# Recognizing strands and loops on a tail protein with a nanobody

A protein surface built from strands and loops poses a mixed chemical problem. Exposed backbone needs hydrogen-bond partners, hydrophobic side chains need cover, and charged groups must keep their water or find a counter-charge. This site, on a tail protein from Deferrisoma camini, presented all of these to a 116-residue nanobody. The structures and binding outcomes described here all came from computation, and none was measured.

Target sequence, possibly one domain of the protein: MPDFKELGDITVQPGDLTVPYTFGLPACSSAIANDGSIPYGTTISSVVVTAEKADGTVATGLVASSSVASNVVTVNLTYPSTGDGTYHLEFVCTLNTGAKIEFDFNRVKVRDR

Starting nanobody: QVQLQESGGGLVQPGGSLRLSCAASGDTSSIYKWGWYRQSPGKQRELVATISSNGMKTHVYSVKGRFTISRENAKNAWYLQMNSLKPEDTGVYYCHAALRDDTHSWGQGTQVTVSS

The predicted pose of the binder on its target:
């Protein structure tokens, strides 16, 4: 099944402690197939995660921290000081080769209830 | 089975634009990820951009702000709008579909040459 998973909405509510969410990236099936998000035999060495509100304005406080291990990106989310709304996350992944891949997820729902 | 056909490649000057199209036929109902890859001379095929059924997008960072992937569900088609083209974007562009049964389909490729 797909590596981006059939991930639905992520919901963050007031009073939530930092909650981890994880995203896996698919490796290619072989050195010549190039059928995944990252090349065969490569790893994600670092990630920078940023957020914005769906209207393009600055998001503050939603992303508490991020990390990567074994090509799984973990992002820790908390209720943002910019309040309710739909938020987009940008993940800028640096591979061990120095190449960068970005993925964007636009289904983070921040709401009081 | 799913069959894919690219169109829209060509020769363009630096700073120019092209729009690639991919048309899918056959049993397209199980496609969950639609993509574009490219292969430059002397290099391995690389990811350019994808869009998934849950709306998640990916792209190689070098095309950020210049290339946009989009999908037209009713036509079983997806597109790559390429703006601000650079000589390093030259290569053969392949459309790609991932199916829920873990099979993958590829087009035959369309040449994009940025005049260098």
């Amino acid at each position: 099944m797909p590596d981006f998973k059939e991930l639905g909405d992520i919901t963050v509510q007031p009073g939530d402690l930092t909650v981890p969410y994880t995203f896996g990236l698919p490796a290619c099936s072989s050195a010549i197939a190039n059928d995944g998000s990252i090349p065969y035999g490569t790893t994600i060495s670092s990630v920078v995660v940023t957020a914005e509100k769906a209207d393009g304005t600055v998001a503050t406080g939603l992303v508490a921290s991020s990390s990567v291990a074994s090509n799984v990106v973990t992002v820790n989310l908390t209720y943002p000081s910019t309040g309710d709304g739909t938020y987009h996350l940008e993940f800028v992944c640096t591979l061990n080769t120095g190449a960068k891949i970005e993925f964007d997820f636009n289904r983070v729902k921040v709401r009081d209830r | 089975q799913v069959q894919l056909q690219e169109s829209g490649g060509g020769l363009v000057q630096p700073g120019g634009s092209l729009r690639l199209s991919c048309a899918a036929s056959g049993d397209t109902s199980s496609i969950y990820k639609w993509g574009w890859y490219r292969q430059s001379p002397g290099k391995q095929r690389e990811l350019v951009a994808t869009i998934s059924s849950n709306g998640m997008k990916t792209h190689v960072y070098s095309v950020k702000g210049r290339f946009t992937i989009s999908r037209e569900n009713a036509k079983n088609a997806w597109y790559l709008q390429m703006n601000s083209l650079k000589p390093e974007d030259t290569g053969v562009y392949y459309c790609h579909a991932a199916l829920r049964d873990d099979t993958h389909s590829w087009g035959q490729g369309t040449q994009v040459t940025v005049s260098s």

Residues are numbered sequentially along each chain, not by an antibody convention. In the starting model, binder residues K57, H59 and Y61 paired backbone to backbone with target D104, E102 and K100. Binder K64 formed salt bridges with target E90 and E102, while CDR3 reached the target's loops. Each variant carried one replacement in the binder and was compared with the best design so far.

## N54S

N54 in CDR2 hydrogen-bonded to the backbone of target L7, and its own backbone bonded to target R107. Serine was predicted to weaken binding. It kept the R107 bond but merely rested against L7, and a new bond from the backbone of binder S53 to R107 did not compensate. The shorter side chain probably lacked the reach of asparagine.

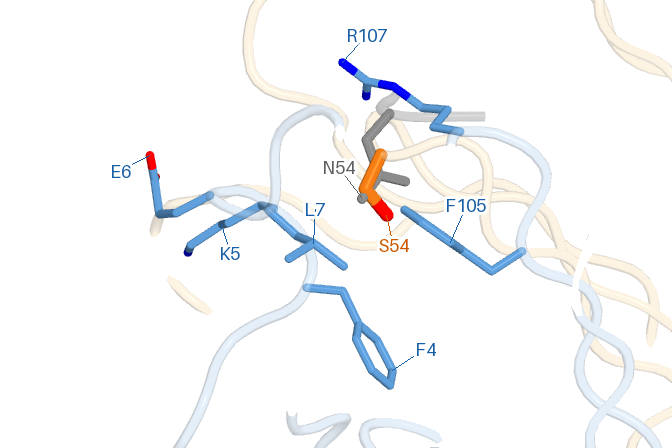
N54S near target L7 and R107, with the old side chain in gray, the new one in orange and target residues in blue. Each close-up shows one of several predicted models, with close polar atoms joined by dashes; only those that persist from model to model count as bonds in the text.

## T58F

T58, within the paired stretch of CDR2, lay against target F103. The phenylalanine variant scored below the starting design. The ring touched target I101 as well as F103, but the pose shifted, and binder Y37, L47 and H59 lost their packing on target N34, I101 and E102, respectively. The ring was probably too bulky for the original arrangement.

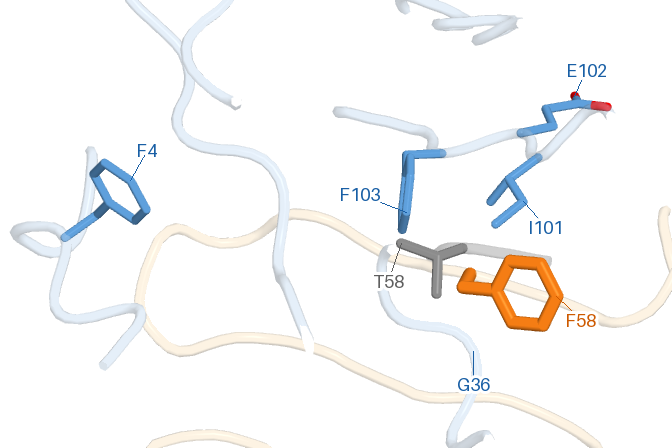
T58F beside target I101, E102 and F103.

## T50D

T50 in CDR2 had no persistent contact with the target. Aspartate was predicted to impair binding. It found no partner either, and binder L47 lost touch with target I101. An unpaired charge near the interface may have been costly, although the contacts did not establish a cause.

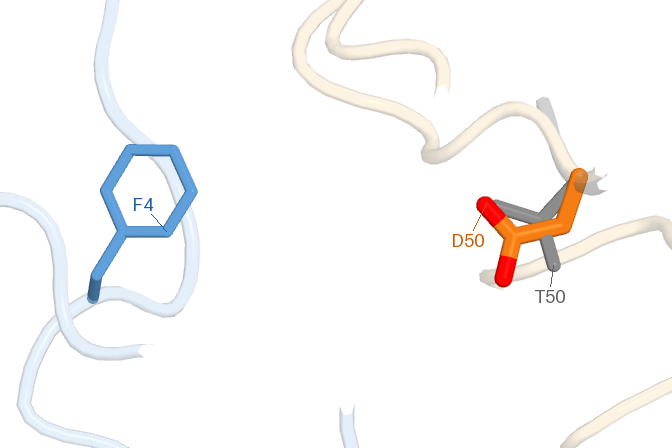
T50D with target F4.

## Y32L

Y32 in CDR1 only grazed target D3. Leucine made the nanobody a poorer predicted binder. It formed no lasting contact, and the loss of so marginal a touch did little to explain the result.

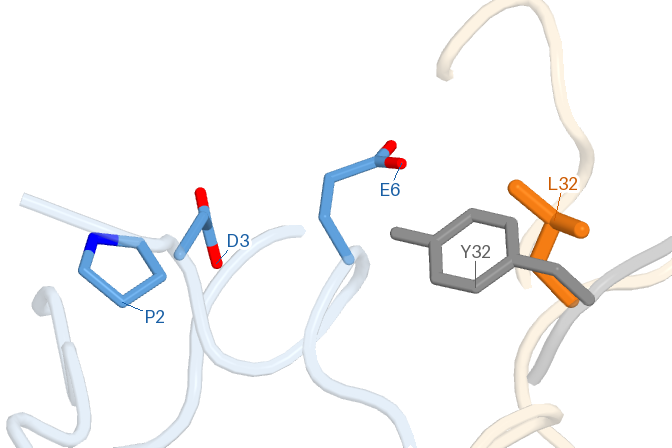
Y32L near target P2, D3 and E6.

## H104N

H104 in CDR3 rested on target D35. With asparagine, predicted binding was essentially unchanged, and the starting design was retained. The smaller polar side chain still lay on D35. Binder L47 and T58 gained contacts with target S37, without a net advantage.

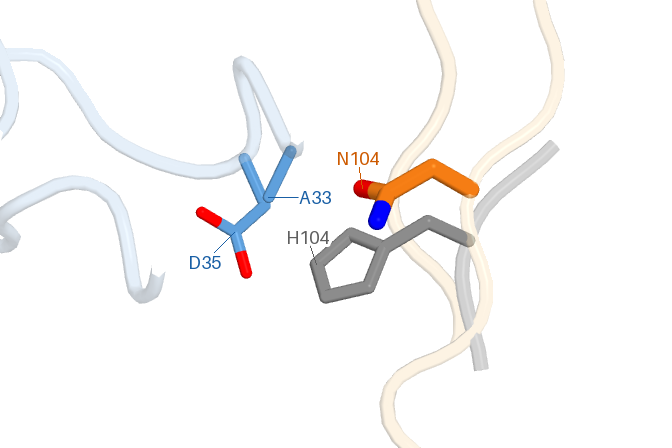
H104N beside target A33 and D35.

## S52Y

S52 in CDR2 made only glancing contact with target F4. Tyrosine was predicted to improve binding, and this variant became the best design so far.

The ring packed against target F4, P26 and G36, and the residue hydrogen-bonded to both the backbone and side chain of target S37. Binder Y32, K33 and T50 also gained contacts along the target's N34–S37 loop, although binder Y37 and M56 lost some packing. Tyrosine probably suited this spot because it could cover a nonpolar surface while delivering a hydroxyl to the polar groups beside it.

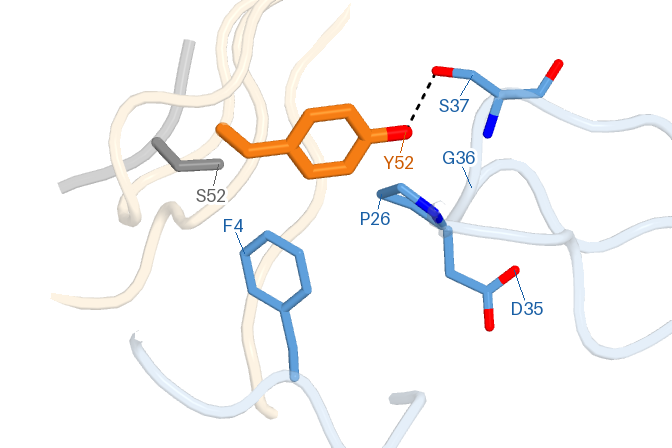
S52Y among target F4, P26, G36 and S37.

## Y32I

In the Y52 background, binder Y32 lay against target M1, P2, F4 and D35. Isoleucine reduced predicted binding. It touched only target K5, and binder Y52 lost its packing on target G36. Like leucine earlier, a compact, branched hydrocarbon seemed a poor match for this partly charged surface.

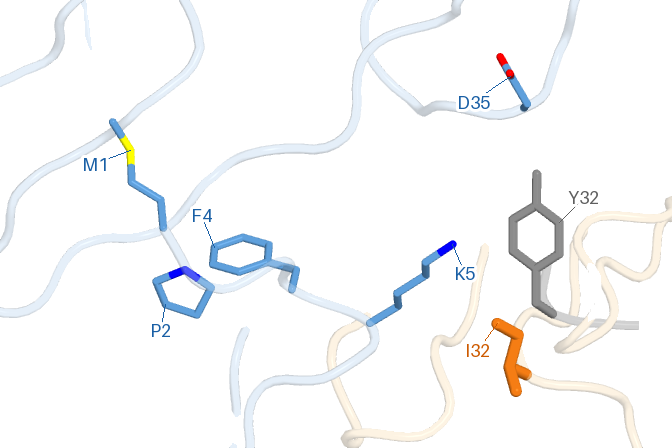
Y32I near target M1, P2, F4, K5 and D35.

## Y52L

Binder Y52 covered target F4, P26 and G36 and hydrogen-bonded to target S37. Leucine was predicted to weaken binding greatly. It held no stable contact, and binder Y32 and T50 lost their contacts with target D35 and S37, respectively. Hydrophobicity alone was apparently insufficient without the reach and hydroxyl of tyrosine.

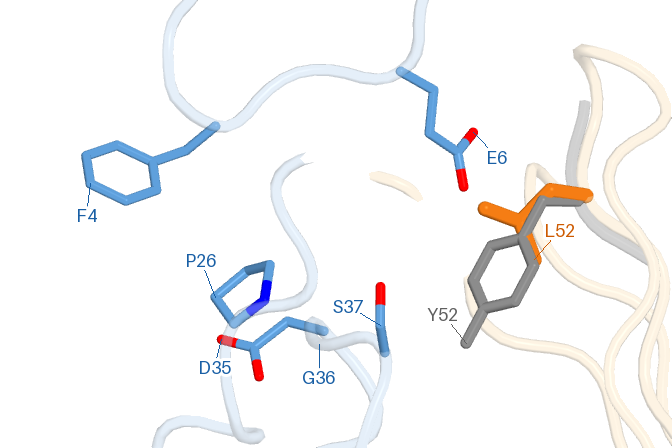
Y52L with target F4, P26, G36 and S37.

## H104Q

Binder H104 now packed against target N34 and D35. The glutamine variant was a better predicted binder and was carried forward together with Y52.

Q104 hydrogen-bonded to target N34 and to the backbone of target I32, while binder Y37 regained its packing on N34. A flexible amide can both donate and accept hydrogen bonds, which suits a polar loop. Glutamine's extra methylene may explain why it helped where asparagine had not, though asparagine was tested before Y52 was present.

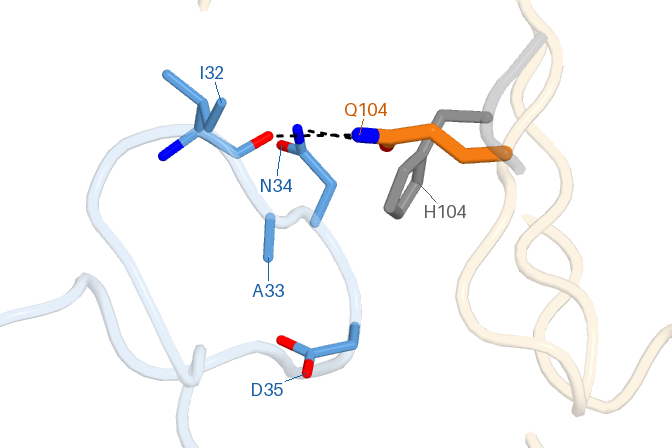
H104Q beside target I32, A33, N34 and D35.

## Y52Q

Binder Y52 still touched target F4 and P26 and bonded to target S37. Glutamine was predicted to impair binding. It hydrogen-bonded to the backbone of F4 but gave up the ring's packing and the S37 bonds, and binder Y32 and K33 lost contacts with target D35 and G36. Polarity alone seemed no substitute for tyrosine either.

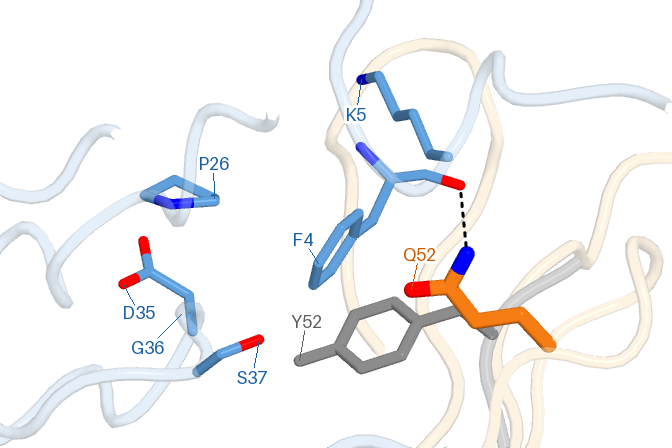
Y52Q near target F4, P26 and S37.

## Y32F

Binder Y32 rested on target D35 and hydrogen-bonded to its backbone. The phenylalanine variant scored about level with the best design so far and was not adopted. Its ring lay against target K5 and D35 without the hydrogen bond, suggesting that the hydroxyl was dispensable here.

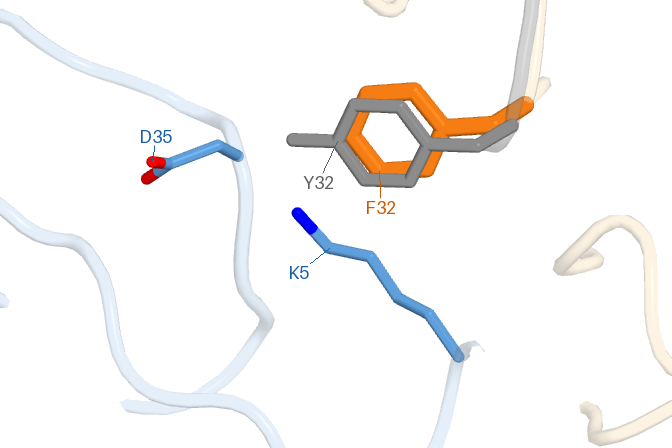
Y32F with target K5 and D35.

## T58I

Binder T58 now touched target S37 and F103 and hydrogen-bonded to S37. Isoleucine sharply reduced predicted binding. Only the F103 contact survived, and binder Y32 and K33 again lost their hold on target D35 and G36. Both isoleucine and phenylalanine added bulk and removed a hydroxyl, so the position probably needed a small polar side chain between the target's strand and loop.

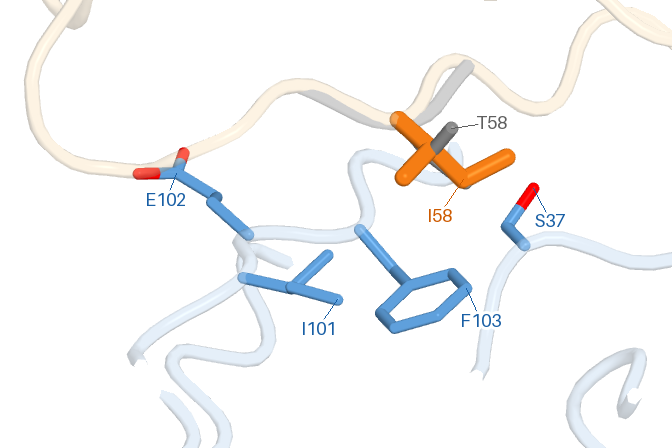
T58I beside target S37, I101 and F103.

## S53D

S53 in CDR2 made no sustained contact with the target. Aspartate left predicted binding about the same, and serine stayed. The carboxylate sat close to the like charge of target E6, yet carried no clear penalty, perhaps because water screened the pair.

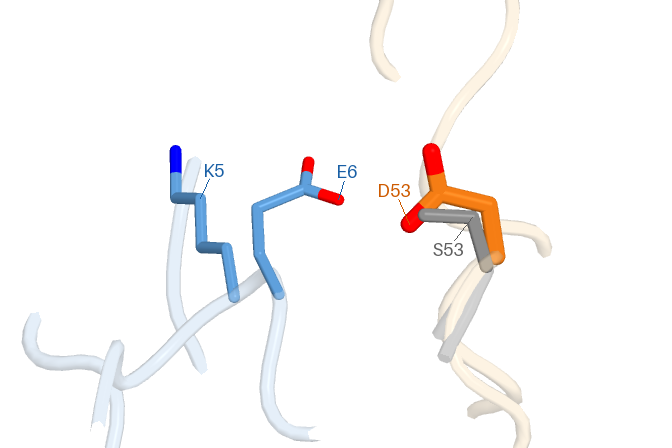
S53D near target K5 and E6.

## R100Y

R100 in CDR3 had begun in a salt bridge with target E6 but had no regular partner in the best design so far. Tyrosine was predicted neither to strengthen nor to weaken binding appreciably, and arginine was kept. The ring packed on target K5, while binder Y32 and Y37 lost packing on target D35 and N34. Gains and losses may have cancelled.

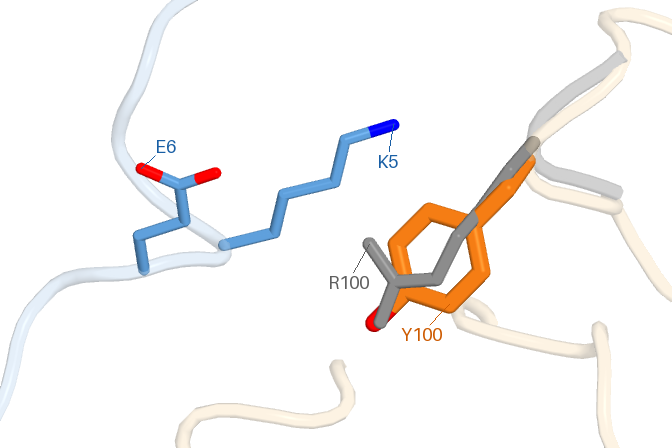
R100Y with target K5 and E6.

## Y32K

Binder Y32 retained its packing and hydrogen bond at target D35. With lysine, predicted binding was virtually unchanged, and the replacement was not kept. Lysine found no steady partner, although neighboring binder K33 came to rest on D35. A ring was therefore not essential, and the contacts left it unclear why lysine was tolerated when leucine and isoleucine were not.

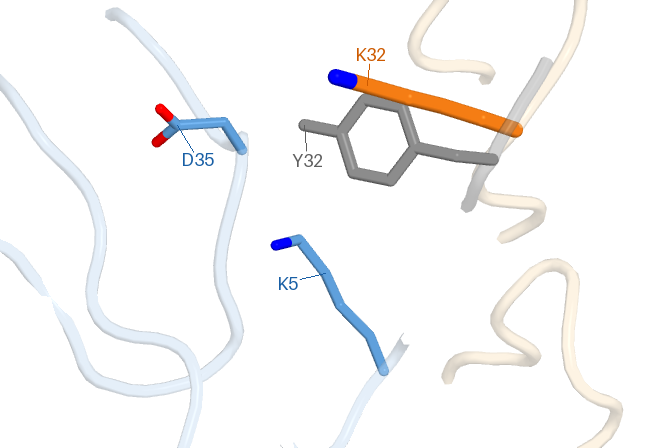
Y32K near target K5 and D35.

## N54D

Binder N54 at this stage lay against target L7, with its backbone bonded to target R107. The aspartate variant scored about the same and was set aside. It kept the R107 bond and packed on target F4. Together with the serine result, this suggested that a polar side chain of asparagine's size mattered more than its charge.

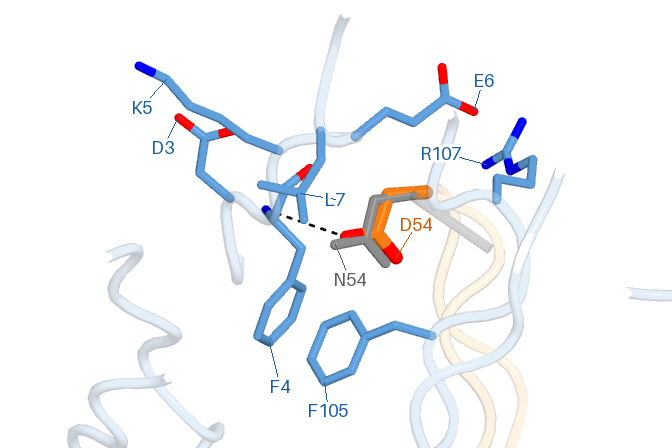
N54D among target F4, L7 and R107.

## M56Q

M56 in CDR2 sat against target P26, F103 and F105, a hydrophobic setting that seemed natural for methionine. Glutamine was predicted to strengthen binding, and this variant became the best design so far.

Q56 packed on target F4, F105 and R107 and hydrogen-bonded to both the backbone and side chain of target N106. Binder Y52 and N54 also gained contacts with target K5. The position evidently bordered polar groups as well, so glutamine could probably pack with its methylenes while its amide made bonds unavailable to methionine.

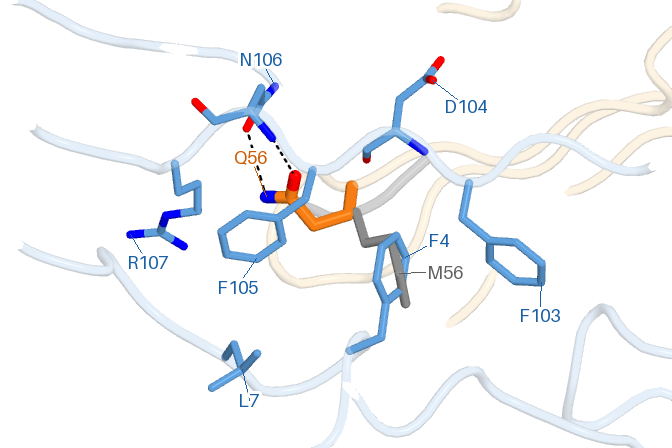
M56Q with target F4, F103, F105, N106 and R107.

## T50V

Binder T50 only brushed target S37. Valine left predicted binding roughly unchanged, so threonine remained. Valine touched S37 just as lightly, although binder T58 lost its hydrogen bond to that residue. Given the aspartate result, position 50 appeared to accept a neutral side chain of threonine's shape more readily than a negative charge.

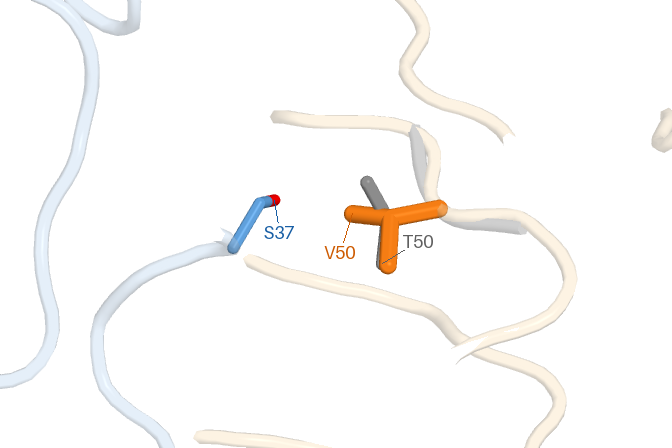
T50V beside target S37.

## Y52L with Q56 present

Binder Y52 now packed on target K5 and P26 and still hydrogen-bonded to target S37. The leucine variant scored far below the best design so far. It kept only the K5 contact, and binder Y32, K33 and L47 lost interactions with the target's D35–S37 stretch. The additions at positions 56 and 104 apparently could not make up for the missing tyrosine.

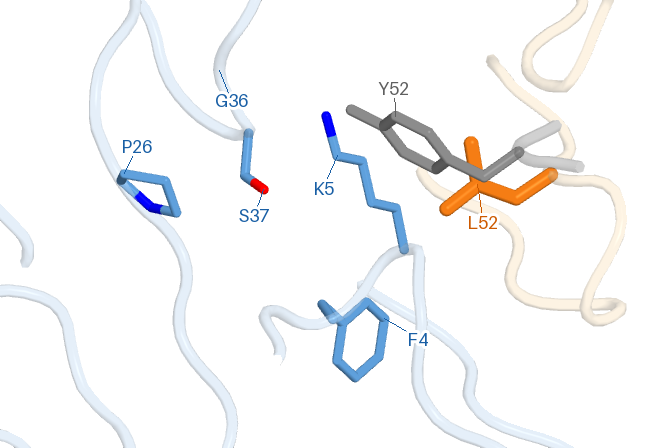
Y52L in the Q56 background, with target K5, P26 and S37.

## The resulting design

The best design overall combined S52Y, H104Q and M56Q. It was a far better predicted binder than the starting nanobody, and its interface was modelled with confidence.

Final sequence: QVQLQESGGGLVQPGGSLRLSCAASGDTSSIYKWGWYRQSPGKQRELVATIYSNGQKTHVYSVKGRFTISRENAKNAWYLQMNSLKPEDTGVYYCHAALRDDTQSWGQGTQVTVSS

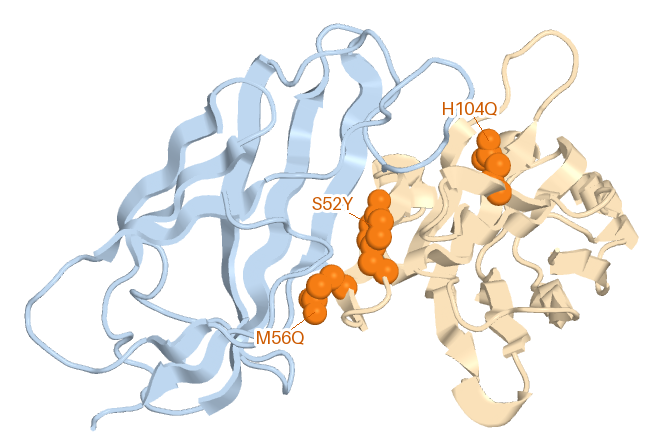
The whole final complex, with the target in pale blue, the binder in pale orange and the side chains that differ from the start as orange spheres.

## What this target asks of a binder

The predictions favored an interface centered on CDR2. Binder K57, H59 and Y61 retained their backbone pairing with the target's K100–D104 strand, supported by Y61 packing on target V92 and by salt bridges from binder K64 to target E90 and E102. These binder positions were never varied, so their side-chain preferences remained untested.

Around that pairing, the models preferred side chains that combined packing with hydrogen bonding. Binder position 52 called for tyrosine, spanning target P26 and S37, and position 58 for a small threonine between target S37 and F103. Glutamine suited binder position 56, beside target F105 and N106, and position 104, against the target's I32–N34 loop. Position 54 accepted asparagine or aspartate, while positions 53 and 100 tolerated the replacements tried.

The predictions argued against leucine or glutamine at binder position 52, larger hydrophobic residues at 58, serine at 54, aspartate at 50, and leucine or isoleucine at 32. Above all, they favored preserving the contacts with the target's N34–S37 loop, which were eroded in every variant with a large predicted loss of binding.